# Shaping a nanobody against an ArsR family regulator

The target is a DNA-binding transcriptional regulator of the ArsR family, from Actinomycetota.

Target sequence: MTAATGTGRRDRVPPHPDMRDIGLQQVLEALVDPVRRRIVAELYAAREDLSCGTIDLPVSKSTATHHFHVLREAGLIRQHYAGTSRMNALRREEFEERFPGLLRAVVTGHDEG

Starting nanobody, 119 residues: QVQLAETGGGLVQPGGARTLSCAASESIRDLARVGWYRQAPGKPRELVAEITITGRTNYGDSLKGRFTISRDNAANTVNLQMNNLAPEDTALYYCNANERTGTRDTNYWGQGTQVTVSS

Co-folded model of the target and the binder:
Amino acid sequence: MTAATGTGRRDRVPPHPDMRDIGLQQVLEALVDPVRRRIVAELYAAREDLSCGTIDLPVSKSTATHHFHVLREAGLIRQHYAGTSRMNALRREEFEERFPGLLRAVVTGHDEG
Amino acid sequence: QVQLAETGGGLVQPGGARTLSCAASESIRDLARVGWYRQAPGKPRELVAEITITGRTNYGDSLKGRFTISRDNAANTVNLQMNNLAPEDTALYYCNANERTGTRDTNYWGQGTQVTVSS
């Protein structure tokens, strides 16, 4: 138990679902949103874990936080703290084992139409 | 097997400009990153500029403002516009591409094109 229980500061690593409990439906629902697909593509291209502030998104900070939550619950990203910054990375190896080829298809599917 | 071909190198006077072009054998839209590195004799290879699959650009620390990277999806090229060239910019310039497939990361390199800035 910590003083952080009522703060909402995200000082602890958020829980991550077991990939084996993640179904295709939840993944597809997480990926219908173009902002969430942009987040996935940014993490896909990155050399290192990214904070949410590093990703240039056309939404408010609170909306971006919601999007990261949805992606985490769908098994697409893992998060950890580096100091006060919450860092994000794709759960690429686990996700690829569970859903072969889907991540690349989403990132390279280019939504220009 | 992404093949990369650089063009646009050569001799240029100080203060001059030059555009390098990198043509790829695969769609550059599908590569995680495509960009340019350079290596001067006796120095380590360094990042000049790169553009990611999302269009985000990154530049080497000493190169901001003089160099501009762009992607031409129709021509399937990544171009480096270099302005106000100085002798310190003399180097072999390499195109680099990073492809992510499954859990593998593969880096591809071109043969390089020489840029020589001489007084």

Numbering runs sequentially along each chain, rather than by an antibody scheme. The site on the target has three main parts: a helix bearing Ala41, Glu42, Tyr44 and Ala45, followed by a loop with Arg47; a charged helical patch of Arg92, Glu93 and Glu96; and a helix bearing Arg104, Val107 and Thr108, followed by a loop with His110. The binder meets it with all three CDR loops.

All structures and binding effects here are computed, not measured. Each step makes one or more swaps in the best design so far and is judged against it.

## 1. Asp30Leu/Asn58Tyr/Thr101Val

Incorporating Asp30Leu/Asn58Tyr/Thr101Val is predicted to boost affinity. In CDR1, Leu30 still rests against target Thr108 but gives up aspartate's hydrogen bond to target His110. In CDR3, Val101 settles against target Arg104, which threonine only grazes. Position 58 in CDR2 has no stable contact before or after. Better nonpolar packing may explain the gain, though no single swap can take the credit. All three are carried forward.

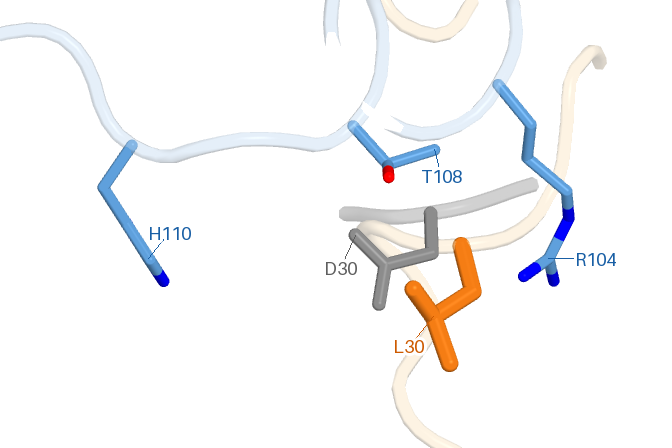
Asp30Leu, with the old side chain gray, the new one orange, and target Arg104, Thr108 and His110 blue. Dashes in these pictures mark polar contacts in a single prediction; only those that persist from model to model count as bonds in the text.

## 2. Thr54Leu

In the presence of Thr54Leu, predicted binding appears greatly diminished. The binder's Thr54, in CDR2, lies against target Ala41 and Glu42 and hydrogen-bonds to that glutamate. Leucine touches both but has no hydroxyl, so it probably crowds a carboxylate while offering it no partner. Binder Arg29 also loses hold of target His110. Threonine stays.

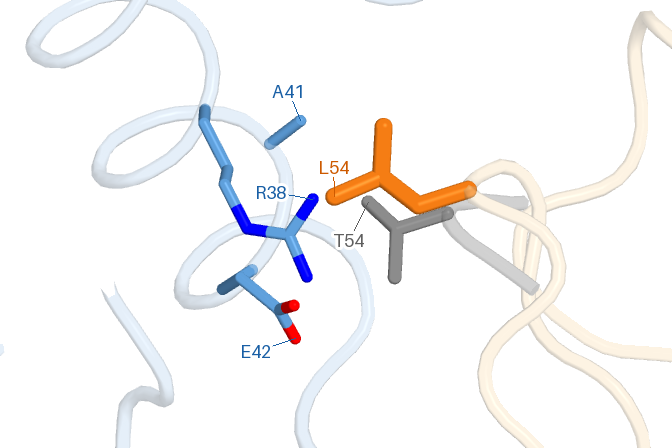
Thr54Leu beside target Arg38, Ala41 and Glu42.

## 3. Val101Gln

Once Val101Gln is made, the binder is expected to grip about as tightly as the best design so far. Glutamine leans on target Arg104 as valine does, which suggests that this contact need not be strictly hydrophobic. Valine is retained.

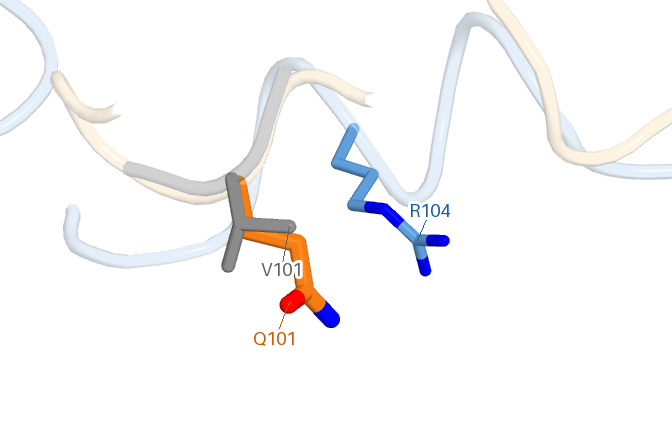
Val101Gln beside target Arg104.

## 4. Glu50Trp

The swap here is Glu50Trp, and the predicted outcome for binding is a steep decline. Glu50 in CDR2 forms a salt bridge with target Arg47. Tryptophan lies against that arginine but cannot balance its charge, and the aromatic contact seems a poor substitute. Glutamate stays.

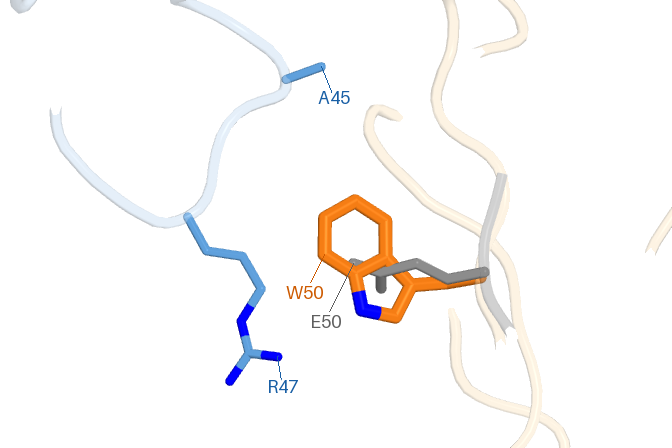
Glu50Trp near target Ala45 and Arg47.

## 5. Ile53Leu

Incorporating Ile53Leu raises the modelled affinity. Isoleucine at this CDR2 position touches target Val107 and Thr108. Leucine keeps Val107 and trades Thr108 for target Tyr44 and Ala45, so moving the side chain's branch outward apparently lets it span two helices. Binder Arg29 and Arg33 also gain hydrogen bonds to the target backbone, at Gly109 and Ala46 respectively. Leu53 is carried forward.

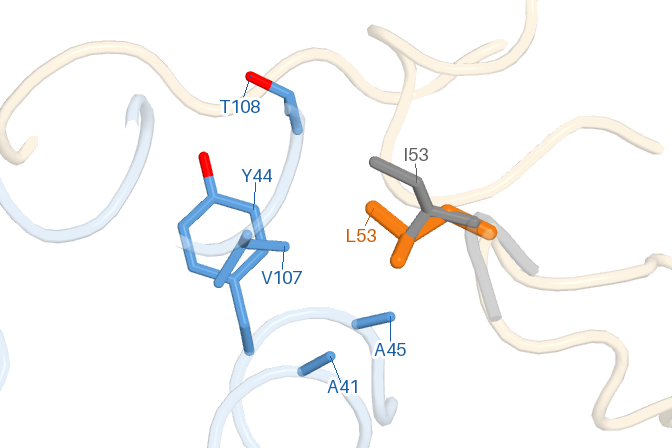
Ile53Leu among target Ala41, Tyr44, Ala45, Val107 and Thr108.

## 6. Arg104Lys

With Arg104Lys in the binder's CDR3, computed binding appears essentially unaffected. The binder's Arg104 hydrogen-bonds through its backbone to target Arg92, whereas lysine only brushes that residue. The bond seems to contribute little, and the swap is not kept.

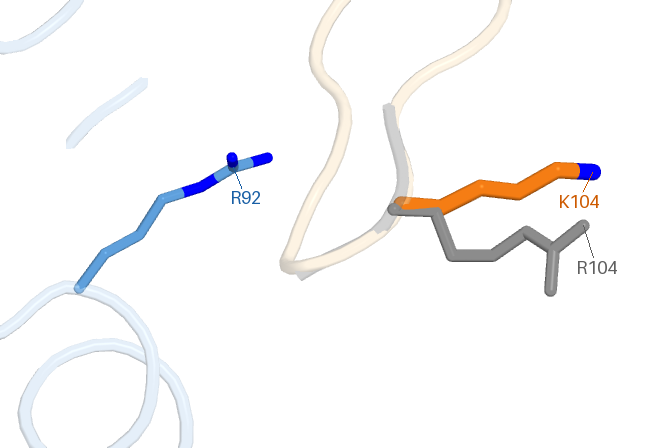
The binder's Arg104Lys beside target Arg92.

## 7. Arg104Glu

Once Arg104Glu is made, the binder's predicted grip about matches that of the best design so far. The backbone hydrogen bond to target Arg92 survives, and no salt bridge forms. Since even a charge reversal is tolerated, this side chain probably matters little to the interface. Arginine remains.

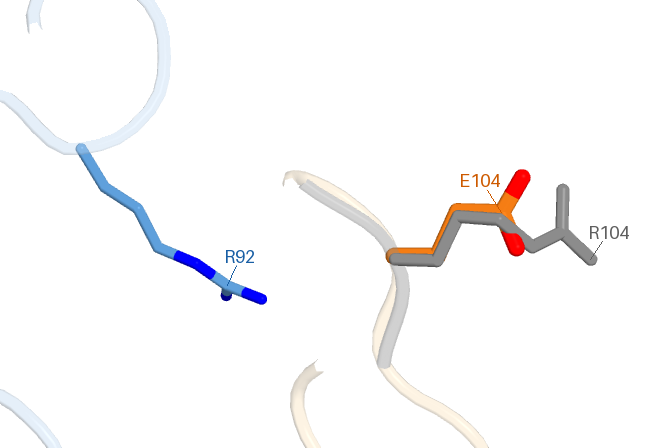
The binder's Arg104Glu beside target Arg92.

## 8. Thr103Ile

The binder receives Thr103Ile, and the computed outcome is no real change in binding. Isoleucine, like threonine, sits against target Glu93 and Glu96, so the hydroxyl at this CDR3 position appears dispensable. Binder Arg29 loses its bond to target Gly109 without evident cost. The swap is set aside.

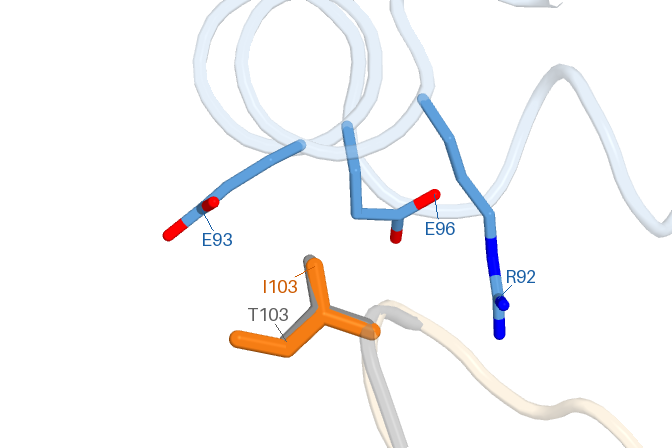
Thr103Ile near target Arg92, Glu93 and Glu96.

## 9. Thr103Leu

Incorporating Thr103Leu is not expected to alter affinity appreciably. Leucine keeps both glutamate contacts and also reaches target Arg92. This charged patch presumably offers little reward for extra hydrocarbon. Threonine stays.

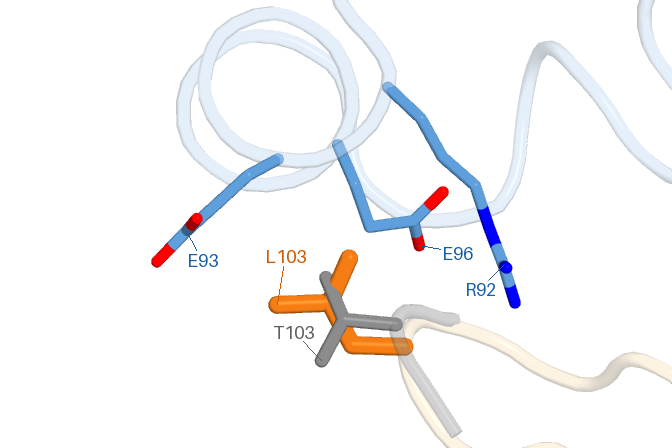
Thr103Leu near target Arg92, Glu93 and Glu96.

## 10. Ala32Tyr/Arg56Ile/Tyr58Glu

In the presence of Ala32Tyr/Arg56Ile/Tyr58Glu, modelled binding appears sharply diminished. Tyr32 in CDR1 makes fuller contact with target Tyr44 and Ala45 than alanine does. In CDR2, however, Ile56 merely touches target Glu42, losing arginine's salt bridge to it and a hydrogen bond to the backbone of target Thr54. Glu58 loses tyrosine's faint contact with the target's Arg47 loop, and binder Tyr37 no longer bonds to Arg47. The lost polar links are a plausible cause, but the swaps are not separated. None is kept.

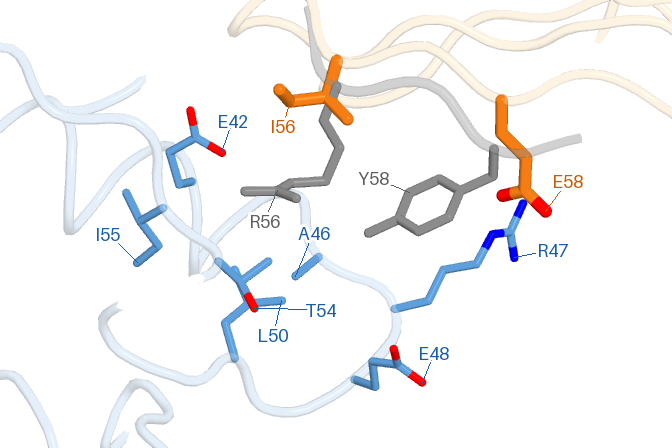
Arg56Ile and Tyr58Glu with target residues including Glu42, Arg47, Glu48 and Thr54.

## 11. Arg29Thr/Val101Gly/Arg104Tyr

Once Arg29Thr/Val101Gly/Arg104Tyr is made, the binder is predicted to grip far more loosely than the best design so far. Beforehand, Arg29 in CDR1 hydrogen-bonds to target Thr108, Gly109 and His110, binder Val101 touches target Arg104, and the binder's own Arg104 bonds to target Arg92. The variant cannot be placed reliably on the target, so its contacts offer no explanation. It is dropped.

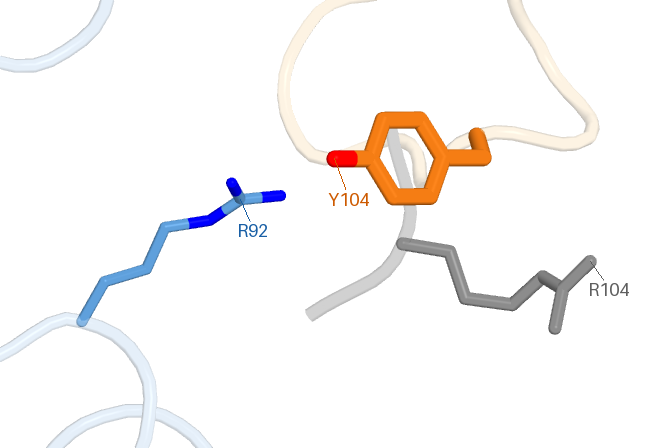
Arg104Tyr near target Arg92, with the variant superimposed on the earlier design's pose.

## 12. Arg33Pro

A swap is made in CDR1: Arg33Pro. The predicted result is a large decline in binding. Binder Arg33 hydrogen-bonds to the backbone of target Ala45 and Ala46 and lies along target Arg47 despite their like charges. Proline cannot donate those bonds and may distort the loop, although the variant's position is too uncertain to check this. Arginine stays.

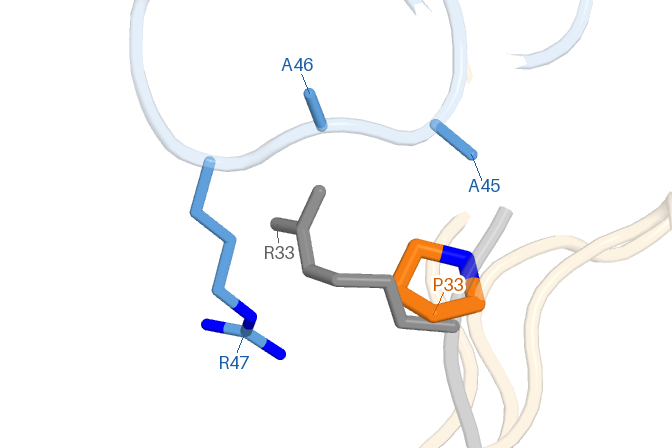
Arg33Pro with target Ala45, Ala46 and Arg47.

## 13. Arg29Thr/Glu50Ala/Thr52Leu

Incorporating Arg29Thr/Glu50Ala/Thr52Leu is expected to reduce affinity greatly. Binder Thr29 only grazes target Thr108, losing arginine's hydrogen bonds, and Ala50 gives up the salt bridge to target Arg47. Leu52 in CDR2 touches target Ala45 as threonine does. Losing the salt bridge would fit step 4, but the blame cannot be apportioned. All three are discarded.

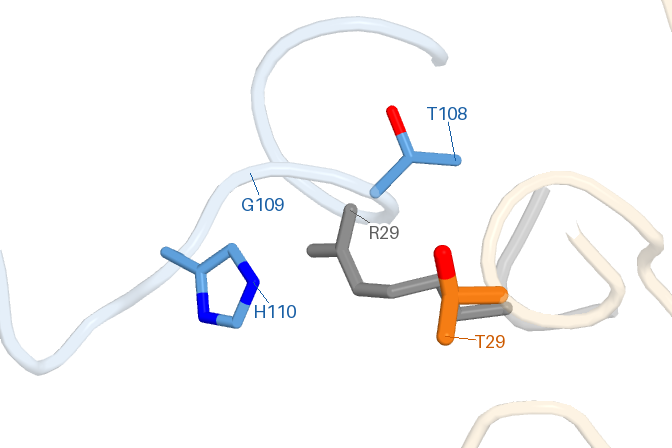
Arg29Thr beside target Thr108, Gly109 and His110.

## 14. Arg56Pro/Tyr58Gln/Val101Ala

With Arg56Pro/Tyr58Gln/Val101Ala present, computed binding appears much weaker. Binder Pro56 loses arginine's links to target Glu42 and Thr54, Gln58 makes no lasting contact, and Ala101 scarcely reaches target Arg104. The salt bridge from binder Asp105 to target Arg92 also disappears. As in step 10, removing Arg56 accompanies a large loss, which is suggestive but does not isolate it. None is kept.

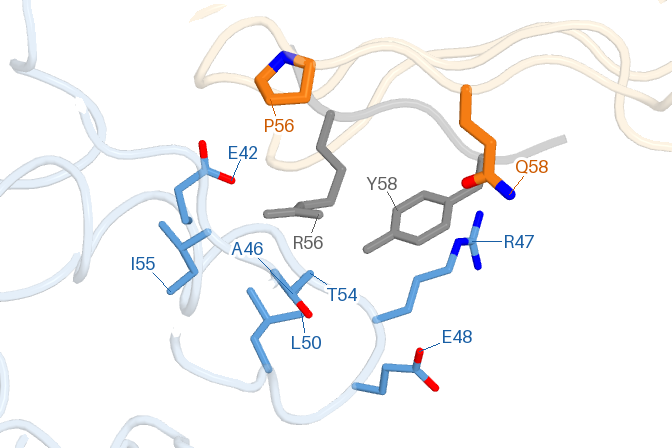
Arg56Pro and Tyr58Gln with target residues including Glu42, Arg47, Glu48 and Thr54.

## 15. Arg100Trp

Once Arg100Trp is made, the modelled grip is looser than that of the best design so far. Arg100 in CDR3 lies against target Tyr44 and Arg92, and hydrogen-bonds to Tyr44 through both its backbone and its side chain. Tryptophan keeps the packing and a backbone bond to target Arg104, and even reaches target Leu103, but the bonds to Tyr44 vanish. Added bulk apparently fails to repay them, so arginine stays.

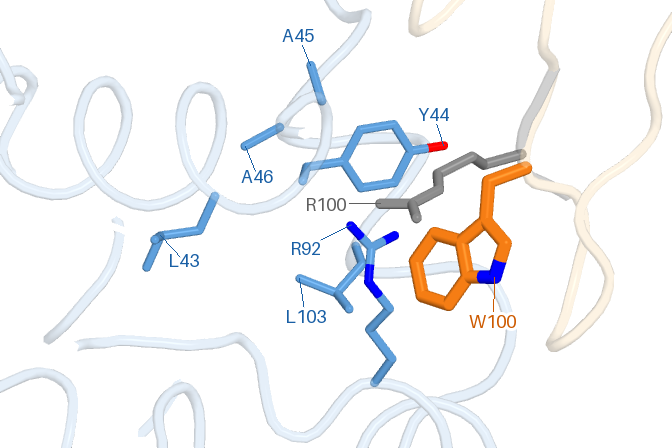
Arg100Trp with target residues including Tyr44, Arg92 and Leu103.

## 16. Asn98Leu

The binder receives Asn98Leu, and the predicted outcome for binding is an improvement. Neither residue at this CDR3 position makes a stable contact with the target. Elsewhere, binder Ala32 takes over from Leu53 in touching target Ala45. The contacts do not explain the gain, though an effect on loop shape is possible. Leu98 is carried forward.

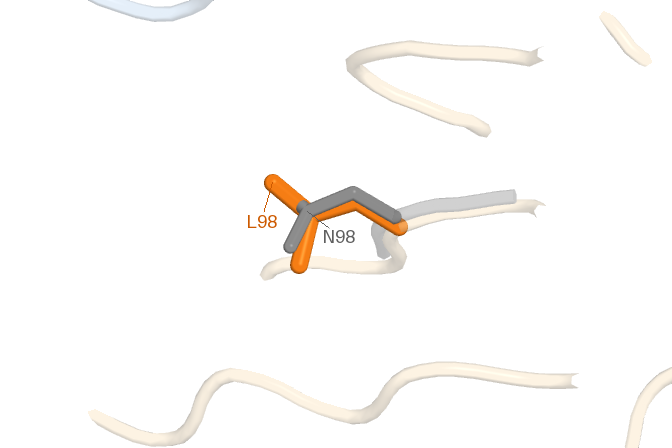
Asn98Leu, with no target residue near enough to be drawn.

## 17. Arg29Lys

Incorporating Arg29Lys leaves predicted affinity about the same. Arginine hydrogen-bonds to target Thr108 and His110, while lysine only skims target Thr108 and Glu112. Those bonds therefore seem dispensable, a reason not to pin steps 11 and 13 on their loss. Arginine is retained.

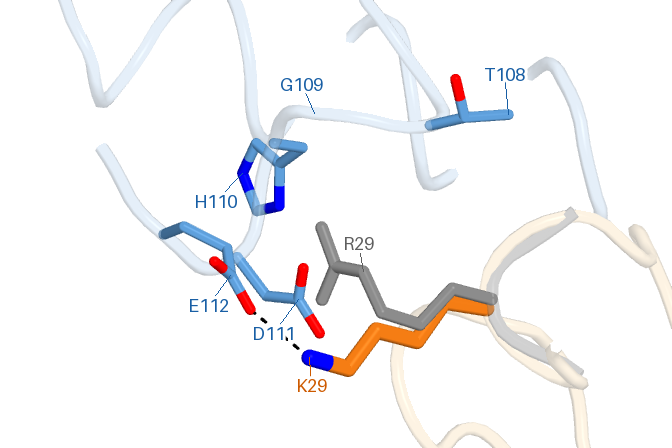
Arg29Lys beside the target stretch from Thr108 to Glu112.

## 18. Leu30Val/Val101Ser/Gly102Lys

In the presence of Leu30Val/Val101Ser/Gly102Lys, modelled binding appears greatly diminished. Binder Val30 still touches target Thr108, but Ser101 loses most of valine's contact with target Arg104. Lys102 meets target Glu96 and forfeits glycine's backbone hydrogen bond to target Arg92. Glycine may permit a CDR3 shape that lysine disfavors, though any of the swaps could contribute. All are dropped.

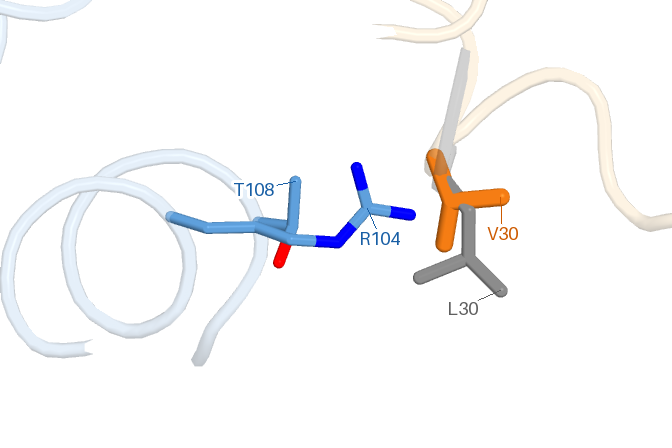
Leu30Val near target Arg104 and Thr108.

## 19. Arg100Gln

Once Arg100Gln is made, the binder is expected to hold about as tightly as the best design so far. Glutamine preserves the hydrogen bonds to target Tyr44 and Arg104 and the packing against target Tyr44 and Arg92, while removing a positive charge near the latter. Together with step 15, this suggests that hydrogen bonding and fit matter more here than charge. The swap is not adopted.

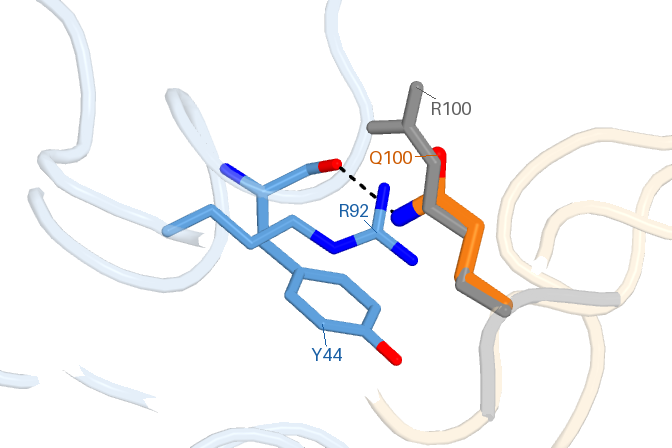
Arg100Gln beside target Tyr44 and Arg92.

## The resulting design

The best design overall comes from step 16 and carries Asp30Leu/Ile53Leu/Asn58Tyr/Asn98Leu/Thr101Val. It is predicted to bind far better than the start, with a confidently modelled interface. Its Tyr58, initially without a stable partner, now lies against target Arg47 and Glu48 and hydrogen-bonds to the Arg47 backbone.

Final sequence: QVQLAETGGGLVQPGGARTLSCAASESIRLLARVGWYRQAPGKPRELVAEITLTGRTYYGDSLKGRFTISRDNAANTVNLQMNNLAPEDTALYYCNALERVGTRDTNYWGQGTQVTVSS

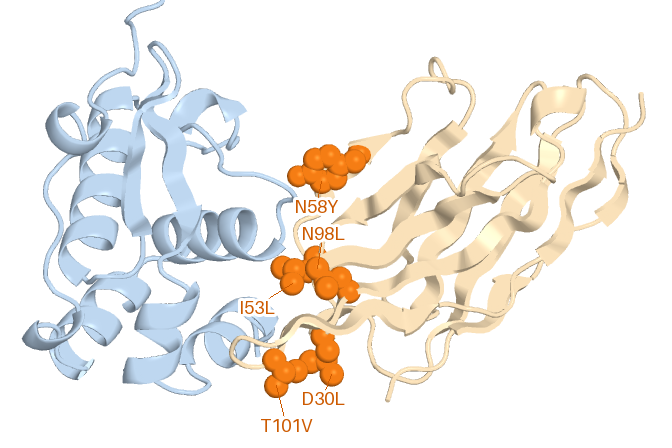
The whole final complex, with the target pale blue, the binder pale orange, and side chains that differ from the start as orange spheres.

## What this target wants from a binder

The predictions favor matched polar partners along the target's Glu42 to Arg47 stretch. Single swaps support an acid at binder position 50 for target Arg47, a small hydroxyl-bearing residue at 54 for target Glu42, and arginine at 33 for the backbone at the helix end. Binder Arg56 also looks valuable, although that evidence comes only from combined swaps.

They also favor leucine at binder position 53, bridging target Tyr44 and Val107, and leucine at 98, for reasons the contacts leave open. Position 100 suits arginine or glutamine, which hydrogen-bond to target Tyr44, and 101 suits valine or glutamine, which reach target Arg104. Binder Leu30, Tyr58 and Gly102 belong to the favored design but are never tested alone. Binder positions 103 and 104 are tolerant, and 29 accepts lysine.

What the predictions disfavor is trading a central salt bridge or hydrogen bond for hydrophobic bulk, as at binder positions 50, 54 and 100, or putting proline in place of an arginine that bonds to the target's backbone.